The target is a head decoration protein from Neisseriales.

Target sequence: MHAQLKTEGSYQPVALLSGDAASAHLKPVVVLAGQALSAGAVLGTITASKKVLLSLAAASDGSEKPDLILAHDVDASAGDTDALAYFTGPFNSQALTLGTGHSLASVFEPLRAKGIYLD

Starting nanobody, numbered sequentially along the chain: QVQLQESGGGLVQAGGSLRLSCAASGSTSSISFMGWYRQAPGKEREFVAAILRSGVADYADSVKGRFTISRDNAKNTVYLQMNSLKPEDTAVYYCAVVPRDDLDQYYWGQGTQVTVSS

In silico complex, binder last:
Amino acid sequence: MHAQLKTEGSYQPVALLSGDAASAHLKPVVVLAGQALSAGAVLGTITASKKVLLSLAAASDGSEKPDLILAHDVDASAGDTDALAYFTGPFNSQALTLGTGHSLASVFEPLRAKGIYLD
Amino acid sequence: QVQLQESGGGLVQAGGSLRLSCAASGSTSSISFMGWYRQAPGKEREFVAAILRSGVADYADSVKGRFTISRDNAKNTVYLQMNSLKPEDTAVYYCAVVPRDDLDQYYWGQGTQVTVSS
């Protein structure tokens, strides 16, 4: 396993990918200025700008739809930041970070429809 | 519009090393993503490694610890140092780049053959 969810402190790492990691595919993204996110964040994509951020259920700019899984930690506090995100693959649901208004139940089918599978 | 020039492939014995390079030209914006994919006969193309302009890199599990990706941003050139090569690394290796102003547009090289004899 090559990606892990981390928090500050001494927590045991939880593998981000599950099952057949070879089916997980990366793409480049631009993380919107002001975001500070960990690997495993469930991202939405703003339709107009194509930039990504943590998917919040109450958004109305397209980013409310779960779209991608962030592949590594990103600090975009100083500005828009290039990053890598998975658009397919099997993922450990315990390793995900969900934005306000989302739950594992609410993200499961939107992600599955895109080829992102949660265990 | 983006043209890719790959080099560095060849025949090598198991345990050997190769260094691939791929120079990108013709992009109107900075290149966000540079990476390597490979395709063995009868198999689907698979991800090998990628690197962002910032230096953030990721690798397929099968190559971690053996392959190192790097880039020279001034030359728009990406490199893949492949050490401890195994027969299962035999494939055509494709360079892929994505410009920052069109993150859905992948540009692909023609591919370079890497053959690892046992």
């Amino acid at each position: 396993m090559h990606a892990q969810l981390k928090t500050e402190g001494s927590y045991q790492p939880v593998a981000l990918l599950s099952g057949d990691a070879a089916s997980a595919h990366l793409k480049p993204v631009v993380v919107l200025a002001g975001q500070a996110l960990s690997a495993g964040a469930v991202l939405g994509t703003i339709t107009a700008s194509k930039k990504v951020l943590l998917s919040l259920a109450a958004a109305s700019d397209g980013s409310e739809k779960p779209d991608l899984i962030l592949a590594h930690d990103v600090d975009a506090s100083a500005g828009d930041t290039d990053a890598l995100a998975y658009f397919t693959g099997p993922f450990n649901s315990q390793a995900l970070t969900l934005g306000t208004g989302h739950s594992l139940a609410s993200v499961f089918e939107p992600l599955r429809a895109k080829g992102i599978y949660l265990d | 519009q983006v043209q890719l020039q790959e080099s560095g492939g060849g025949l090598v014995q198991a345990g050997g090393s190769l260094r691939l390079s791929c120079a990108a030209s013709g992009s109107t914006s900075s290149i966000s993503f540079m990476g390597w994919y490979r395709q063995a006969p009868g198999k689907e193309r698979e991800f090998v490694a990628a690197i962002l302009r910032s230096g953030v890199a990721d690798y397929a599990d099968s190559v971690k610890g053996r392959f190192t990706i790097s880039r020279d941003n001034a030359k728009n050139t990406v490199y893949l140092q492949m050490n401890s090569l195994k027969p299962e690394d035999t494939a055509v290796y494709y360079c892929a780049v994505v410009p920052r102003d069109d993150l859905d547009q992948y540009y692909w090289g023609q591919g370079t053959q890497v053959t690892v004899s046992s």

All structures and outcomes here are computed rather than measured, and real binding may differ.

## Threonine at 52

What happens when the binder's CDR2 takes the mutation L52T? Predicted binding is weaker. Leucine rests against the target's D82, A83 and L84, and threonine reaches the same residues. Being smaller and more polar, it probably covers this largely nonpolar strand surface less well. The starting sequence remains the working design.

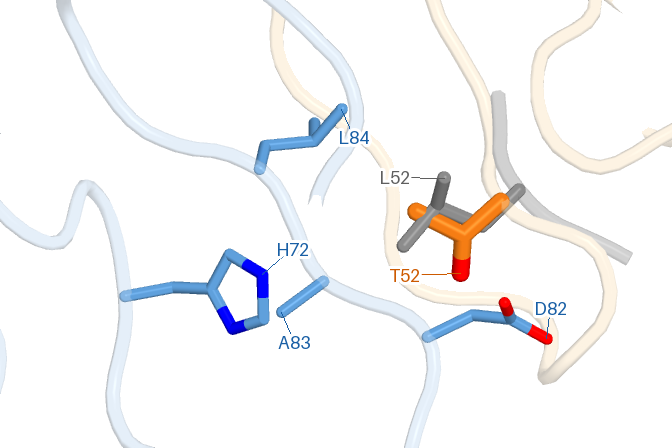
L52T beside target H72, D82, A83 and L84, with the old side chain gray, the new one orange and target residues blue. Only one of the repeated predictions is pictured each time, with dashes for its possible hydrogen bonds; the description keeps to bonds found in a majority of the models.

## Positions 52 and 59

How does L52I fare together with Y59R, also in CDR2? Predicted binding is essentially unchanged. Isoleucine keeps leucine's contacts with target D82, A83 and L84, although the binder shifts its position. Neither tyrosine nor arginine at 59 steadily touches the target. Neither mutation is kept.

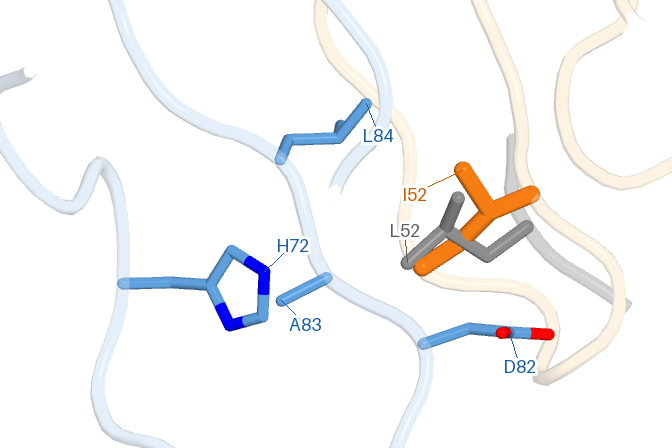
L52I beside target H72, D82, A83 and L84.

## Positions 33 and 52

What about F33Y in CDR1, paired with L52V? Affinity is expected to stay about the same. Tyrosine lies against target P28 and L84 as phenylalanine does, and valine still meets D82, A83 and L84. Valine is close to threonine in shape, hinting that polarity was the trouble with L52T, though F33Y clouds the comparison. The working design stands.

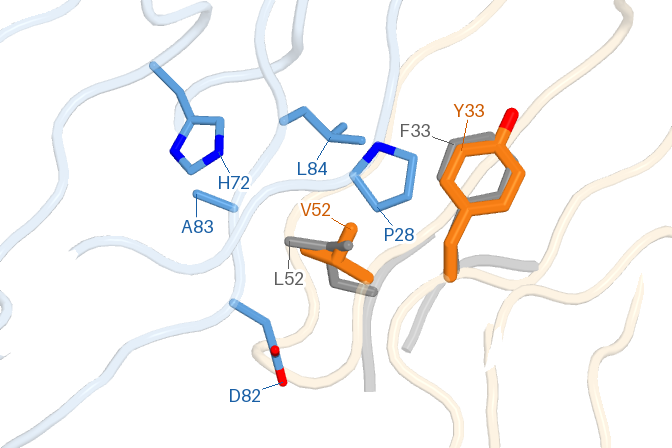
F33Y and L52V among target P28, H72, D82, A83 and L84.

## Lysine at 32

What does S32K do in CDR1? It is predicted to diminish binding. Serine hydrogen-bonds to target D82, whereas lysine lies against it and forms a salt bridge. Meanwhile, the binder's R100 loses its own bridge to D82 and its L103 leaves target V29, although binder E46 gains contact with target A22. The new charge may compete for the aspartate and unsettle CDR3, so serine stays.

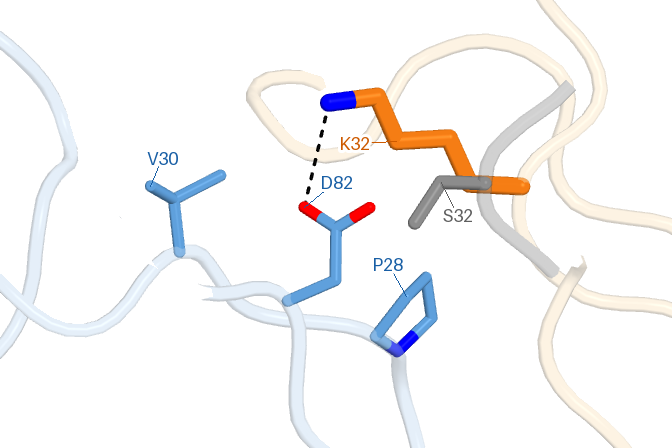
S32K near target P28, V30 and D82.

## Positions 59 and 103

How does the binder respond to Y59W with L103R in CDR3? This mutant is a poorer predicted binder and is set aside. Leucine at 103 covers target P28, V29 and V30, but arginine retains only V30. Tryptophan merely grazes target L5, and the binder sits differently. Putting a charge on a hydrophobic patch is the likelier cause, though the mutations are not separated.

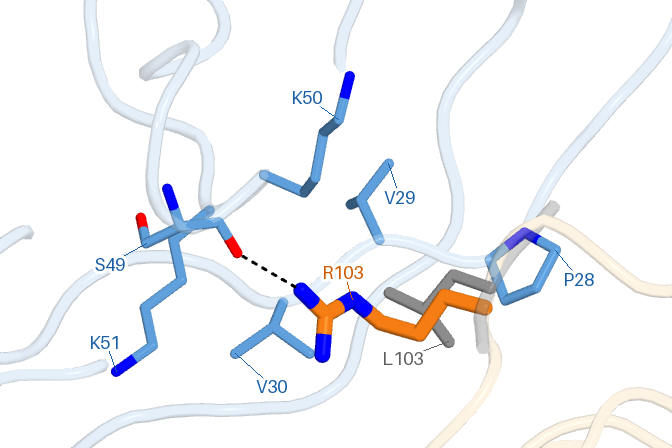
L103R near target P28, V29, V30, S49, K50 and K51.

## Isoleucine at 33, threonine at 52

What follows from combining F33I with L52T? Predicted binding is much weaker, and the model finds no reliable placement for the binder. The original F33 and L52 share target L84 and also cover P28, D82 and A83. L52T already lowers predicted binding alone, and removing the neighboring ring may deepen the loss. Both are discarded.

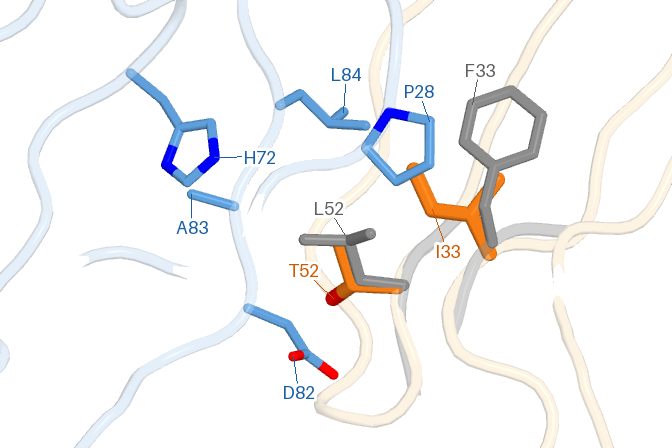
F33I and L52T, overlaid on the working design's pose, with target P28, H72, D82, A83 and L84.

## Serine at 33

And F33S by itself? The mutation is expected to reduce affinity. Serine still touches target P28 but no longer reaches L84. Binder Y37, E46 and Y106 pick up contacts with target H25, A22 and K27, respectively, without making up the difference. A ring broad enough to span proline and leucine seems valuable, and F33 stays.

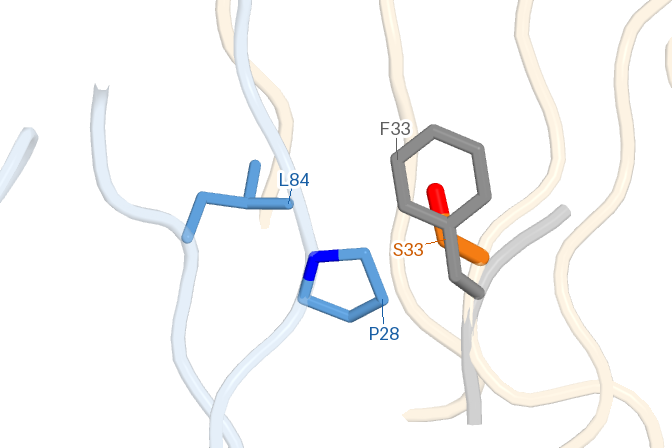
F33S with target P28 and L84.

## Positions 32 and 100

What comes of S32H alongside R100K in CDR3? Predicted binding is reduced. Histidine trades serine's hydrogen bond for contact with target P28 and D82. Lysine preserves the salt bridge to D82 but loses arginine's close packing there. Despite new contacts from binder F33, Y37 and E46, the pair is dropped, and neither mutation can be blamed alone.

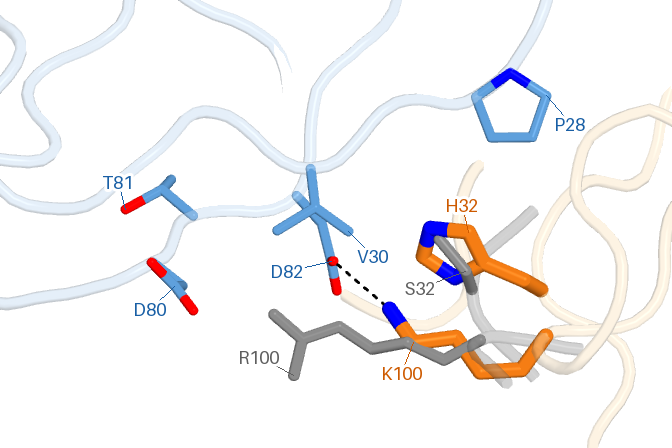
S32H and R100K near target P28, V30, D80, T81 and D82.

## Asparagine at 100

What is the effect of R100N? Predicted binding holds roughly level. The salt bridge to target D82 disappears, and asparagine makes no lasting contact. That bridge apparently contributes little here, perhaps because water competes for both charges. The working design keeps arginine.

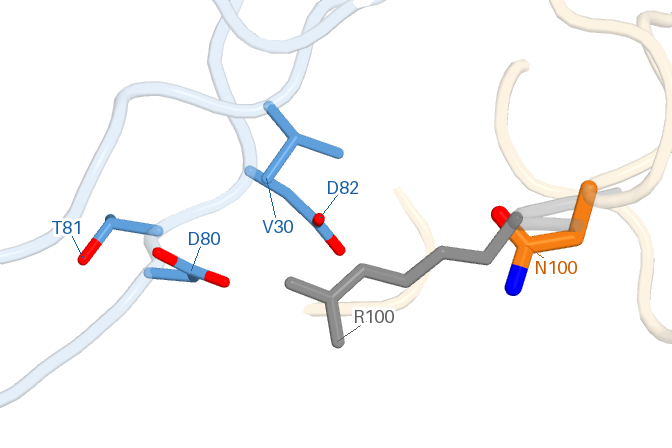
R100N near target V30, D80, T81 and D82.

## Positions 58 and 100

How does D58I in CDR2 work with R100L? Expected affinity is little changed. Aspartate at 58 touches target L26 and hydrogen-bonds to Y86, while isoleucine meets A71, H72 and L84 as the binder shifts. Leucine at 100 has no stable partner. Binder L103 also loses target V29, and binder E46 gains target A22. Gains and losses may cancel, and neither mutation is adopted.

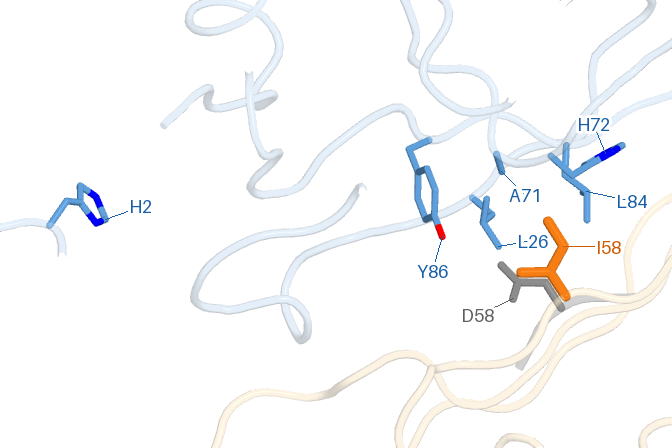
D58I among target H2, L26, A71, H72, L84 and Y86.

## Phenylalanine at 106

What does Y106F, which removes a hydroxyl from CDR3, bring about? Predicted binding is stronger. Tyrosine hydrogen-bonds to the backbone of target L26, whereas phenylalanine nestles against K27 and F87. Binder F33 also gains target L26 and K27, and binder Y37 gains target H25. Without its hydroxyl, the ring may be freer to settle along lysine's hydrocarbon stem. Y106F enters the working design.

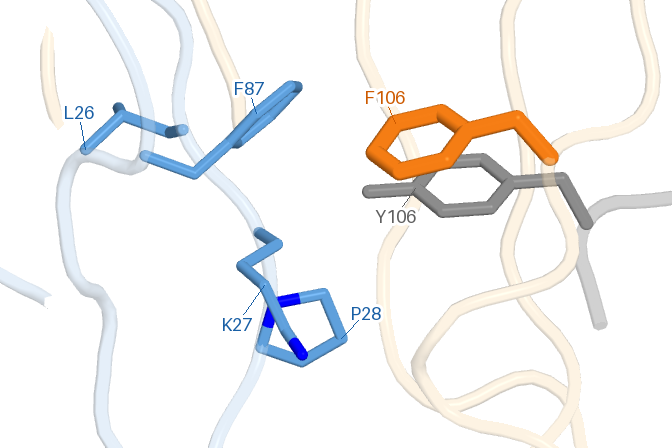
Y106F beside target L26, K27, P28 and F87.

## Methionine at 32

With F106 in place, how does S32M fare? It is predicted to boost binding. Serine now only brushes target P28, while methionine lies against both P28 and D82. The backbone of binder R45 also gains a hydrogen bond to target H25. A flexible, uncharged side chain plausibly fills this space without competing for the aspartate. S32M is carried forward.

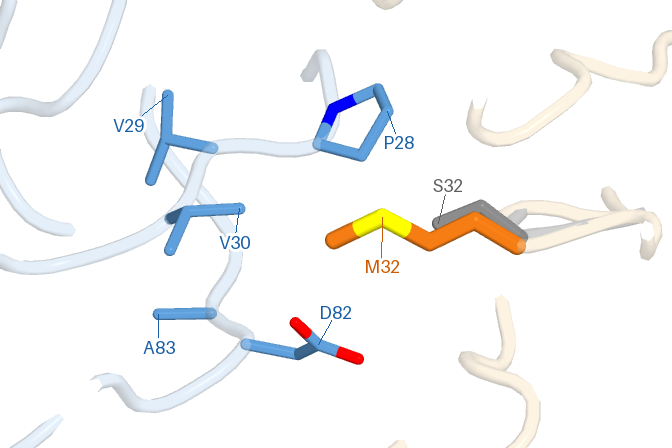
S32M among target P28, V29, V30, D82 and A83.

## Asparagine at 106

What if the binder takes F106N? Affinity is expected to fall. Phenylalanine leans on target K27, but asparagine finds no steady partner. Binder F33 loses K27 too, and the hydrogen bonds from binder Y37 to the target's L26 backbone and from binder R45 to target H25 vanish. The ring appears to support its neighbors, so it stays.

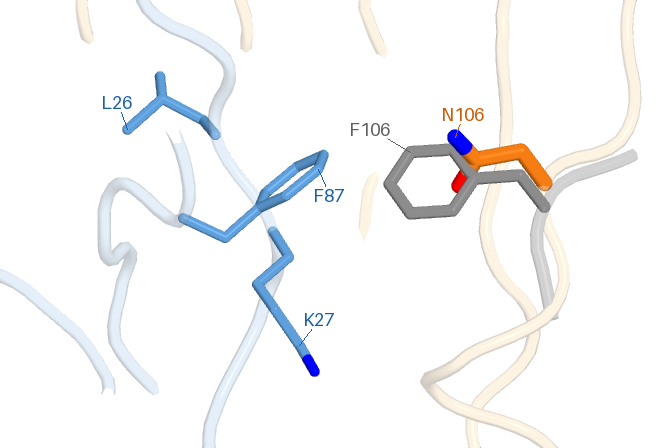
F106N near target L26, K27 and F87.

## Lysine at 100

What does R100K do on its own? The result is a poorer predicted binder, and arginine is retained. Both side chains form a salt bridge with target D82, so the contacts do not explain the difference, especially as asparagine was tolerated in the starting design.

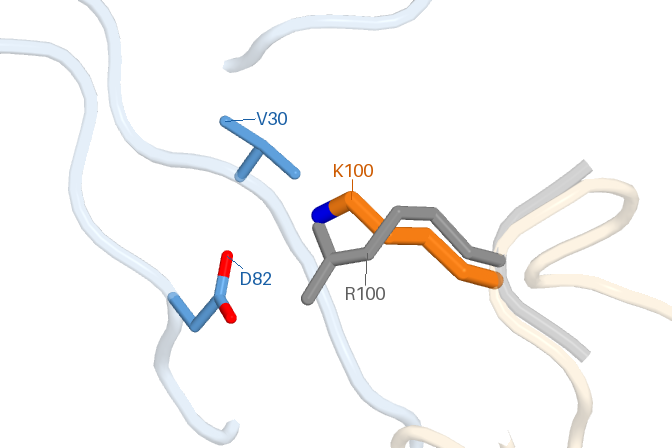
R100K with target V30 and D82.

## Positions 98 and 106

How do V98L and F106Y behave together in CDR3? Predicted binding is sharply reduced, and no trustworthy complex emerges. In the working design, V98 touches target P28 and F106 touches K27. Tyrosine at 106 allowed a complex earlier, so crowding of P28 by the larger leucine is a reasonable but untested suspicion. Neither is kept.

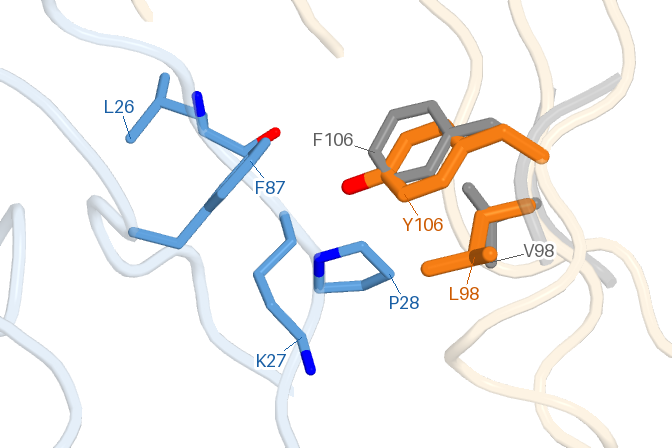
V98L and F106Y, overlaid on the working design's pose, with target L26, K27, P28 and F87.

## Arginine at 32

What about M32R? It is predicted to diminish binding greatly. Arginine keeps methionine's contacts with target P28 and D82 and adds a salt bridge to D82. As with S32K, however, binder R100 loses its bridge and binder L103 loses target V29. The repeated pattern suggests that a positive charge here disturbs CDR3. Methionine remains.

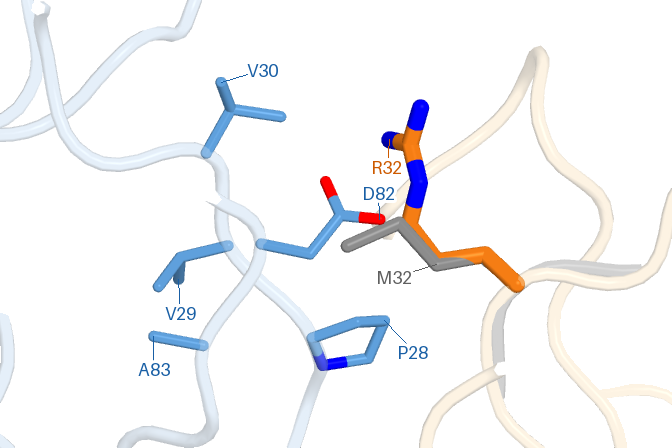
M32R among target P28, V29, V30, D82 and A83.

## Leucine at 106

How does F106L compare? Predicted binding is far weaker. Leucine fails to hold target K27, the hydrogen bonds from binder Y37 and R45 are lost again, and binder L103 slips off target P28. Hydrophobicity alone seems insufficient, and the flat ring's shape or reach probably matters. F106 is retained.

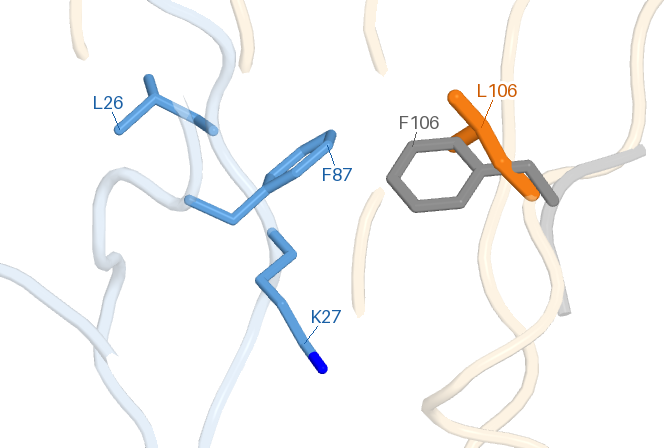
F106L near target L26, K27 and F87.

## Positions 56 and 58

What happens with V56Y and D58V in CDR2? The pair is expected to enhance affinity. Tyrosine keeps valine's contact with target H72 and extends to L84. Valine at 58 also settles on L84, giving up aspartate's contact with L26 and hydrogen bond to Y86. The binder shifts, its F33 losing target L26 and K27 and its Y37 no longer resting against H25. Fuller burial of L84 may outweigh these losses, though neither mutation earns separate credit. Both join the working design.

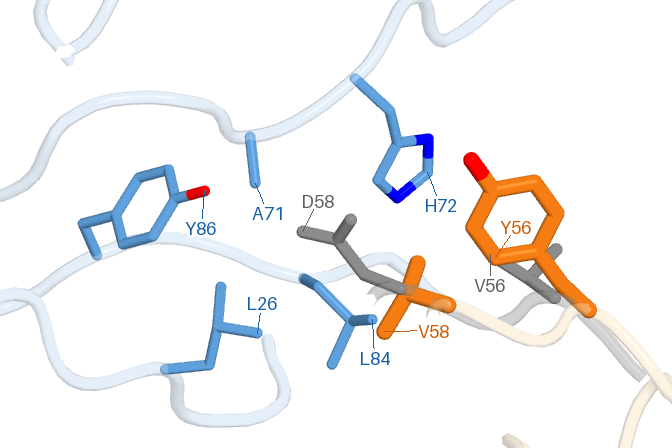
V56Y and D58V among target L26, A71, H72, L84 and Y86.

## What the target wants

The best design carries S32M, V56Y, D58V and Y106F. It is a far better predicted binder than the start, and its interface is modelled with confidence.

Its sequence: QVQLQESGGGLVQAGGSLRLSCAASGSTSSIMFMGWYRQAPGKEREFVAAILRSGYAVYADSVKGRFTISRDNAKNTVYLQMNSLKPEDTAVYYCAVVPRDDLDQFYWGQGTQVTVSS

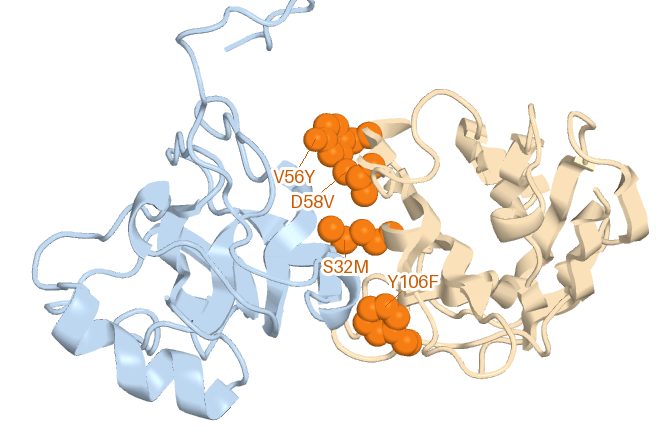
The whole complex, with the target pale blue, the binder pale orange and side chains that differ from the start as orange spheres.

The predictions favor mostly nonpolar coverage of two target strands, L26 to V30 and D82 to L84. On the binder, an aromatic residue at 33 spans target P28 and L84, while M32, V98 and L103 gather around P28. An aliphatic residue at 52 and the Y56/V58 pair surround L84, with Y56 also reaching H72. Framework F47 covers target L26.

Phenylalanine is the favored residue at binder position 106, lying against target K27, which also forms a salt bridge with binder D104. R100 pairs with target D82, although that bridge was dispensable in the starting design.

The predictions disfavor a positive charge at binder position 32, serine at 33, threonine at 52, lysine at 100 and a nonaromatic residue at 106. Arginine at 103 and leucine at 98 are suspect, but were tried only in combination. Overall, well-fitted nonpolar side chains do more for predicted binding than extra salt bridges to D82.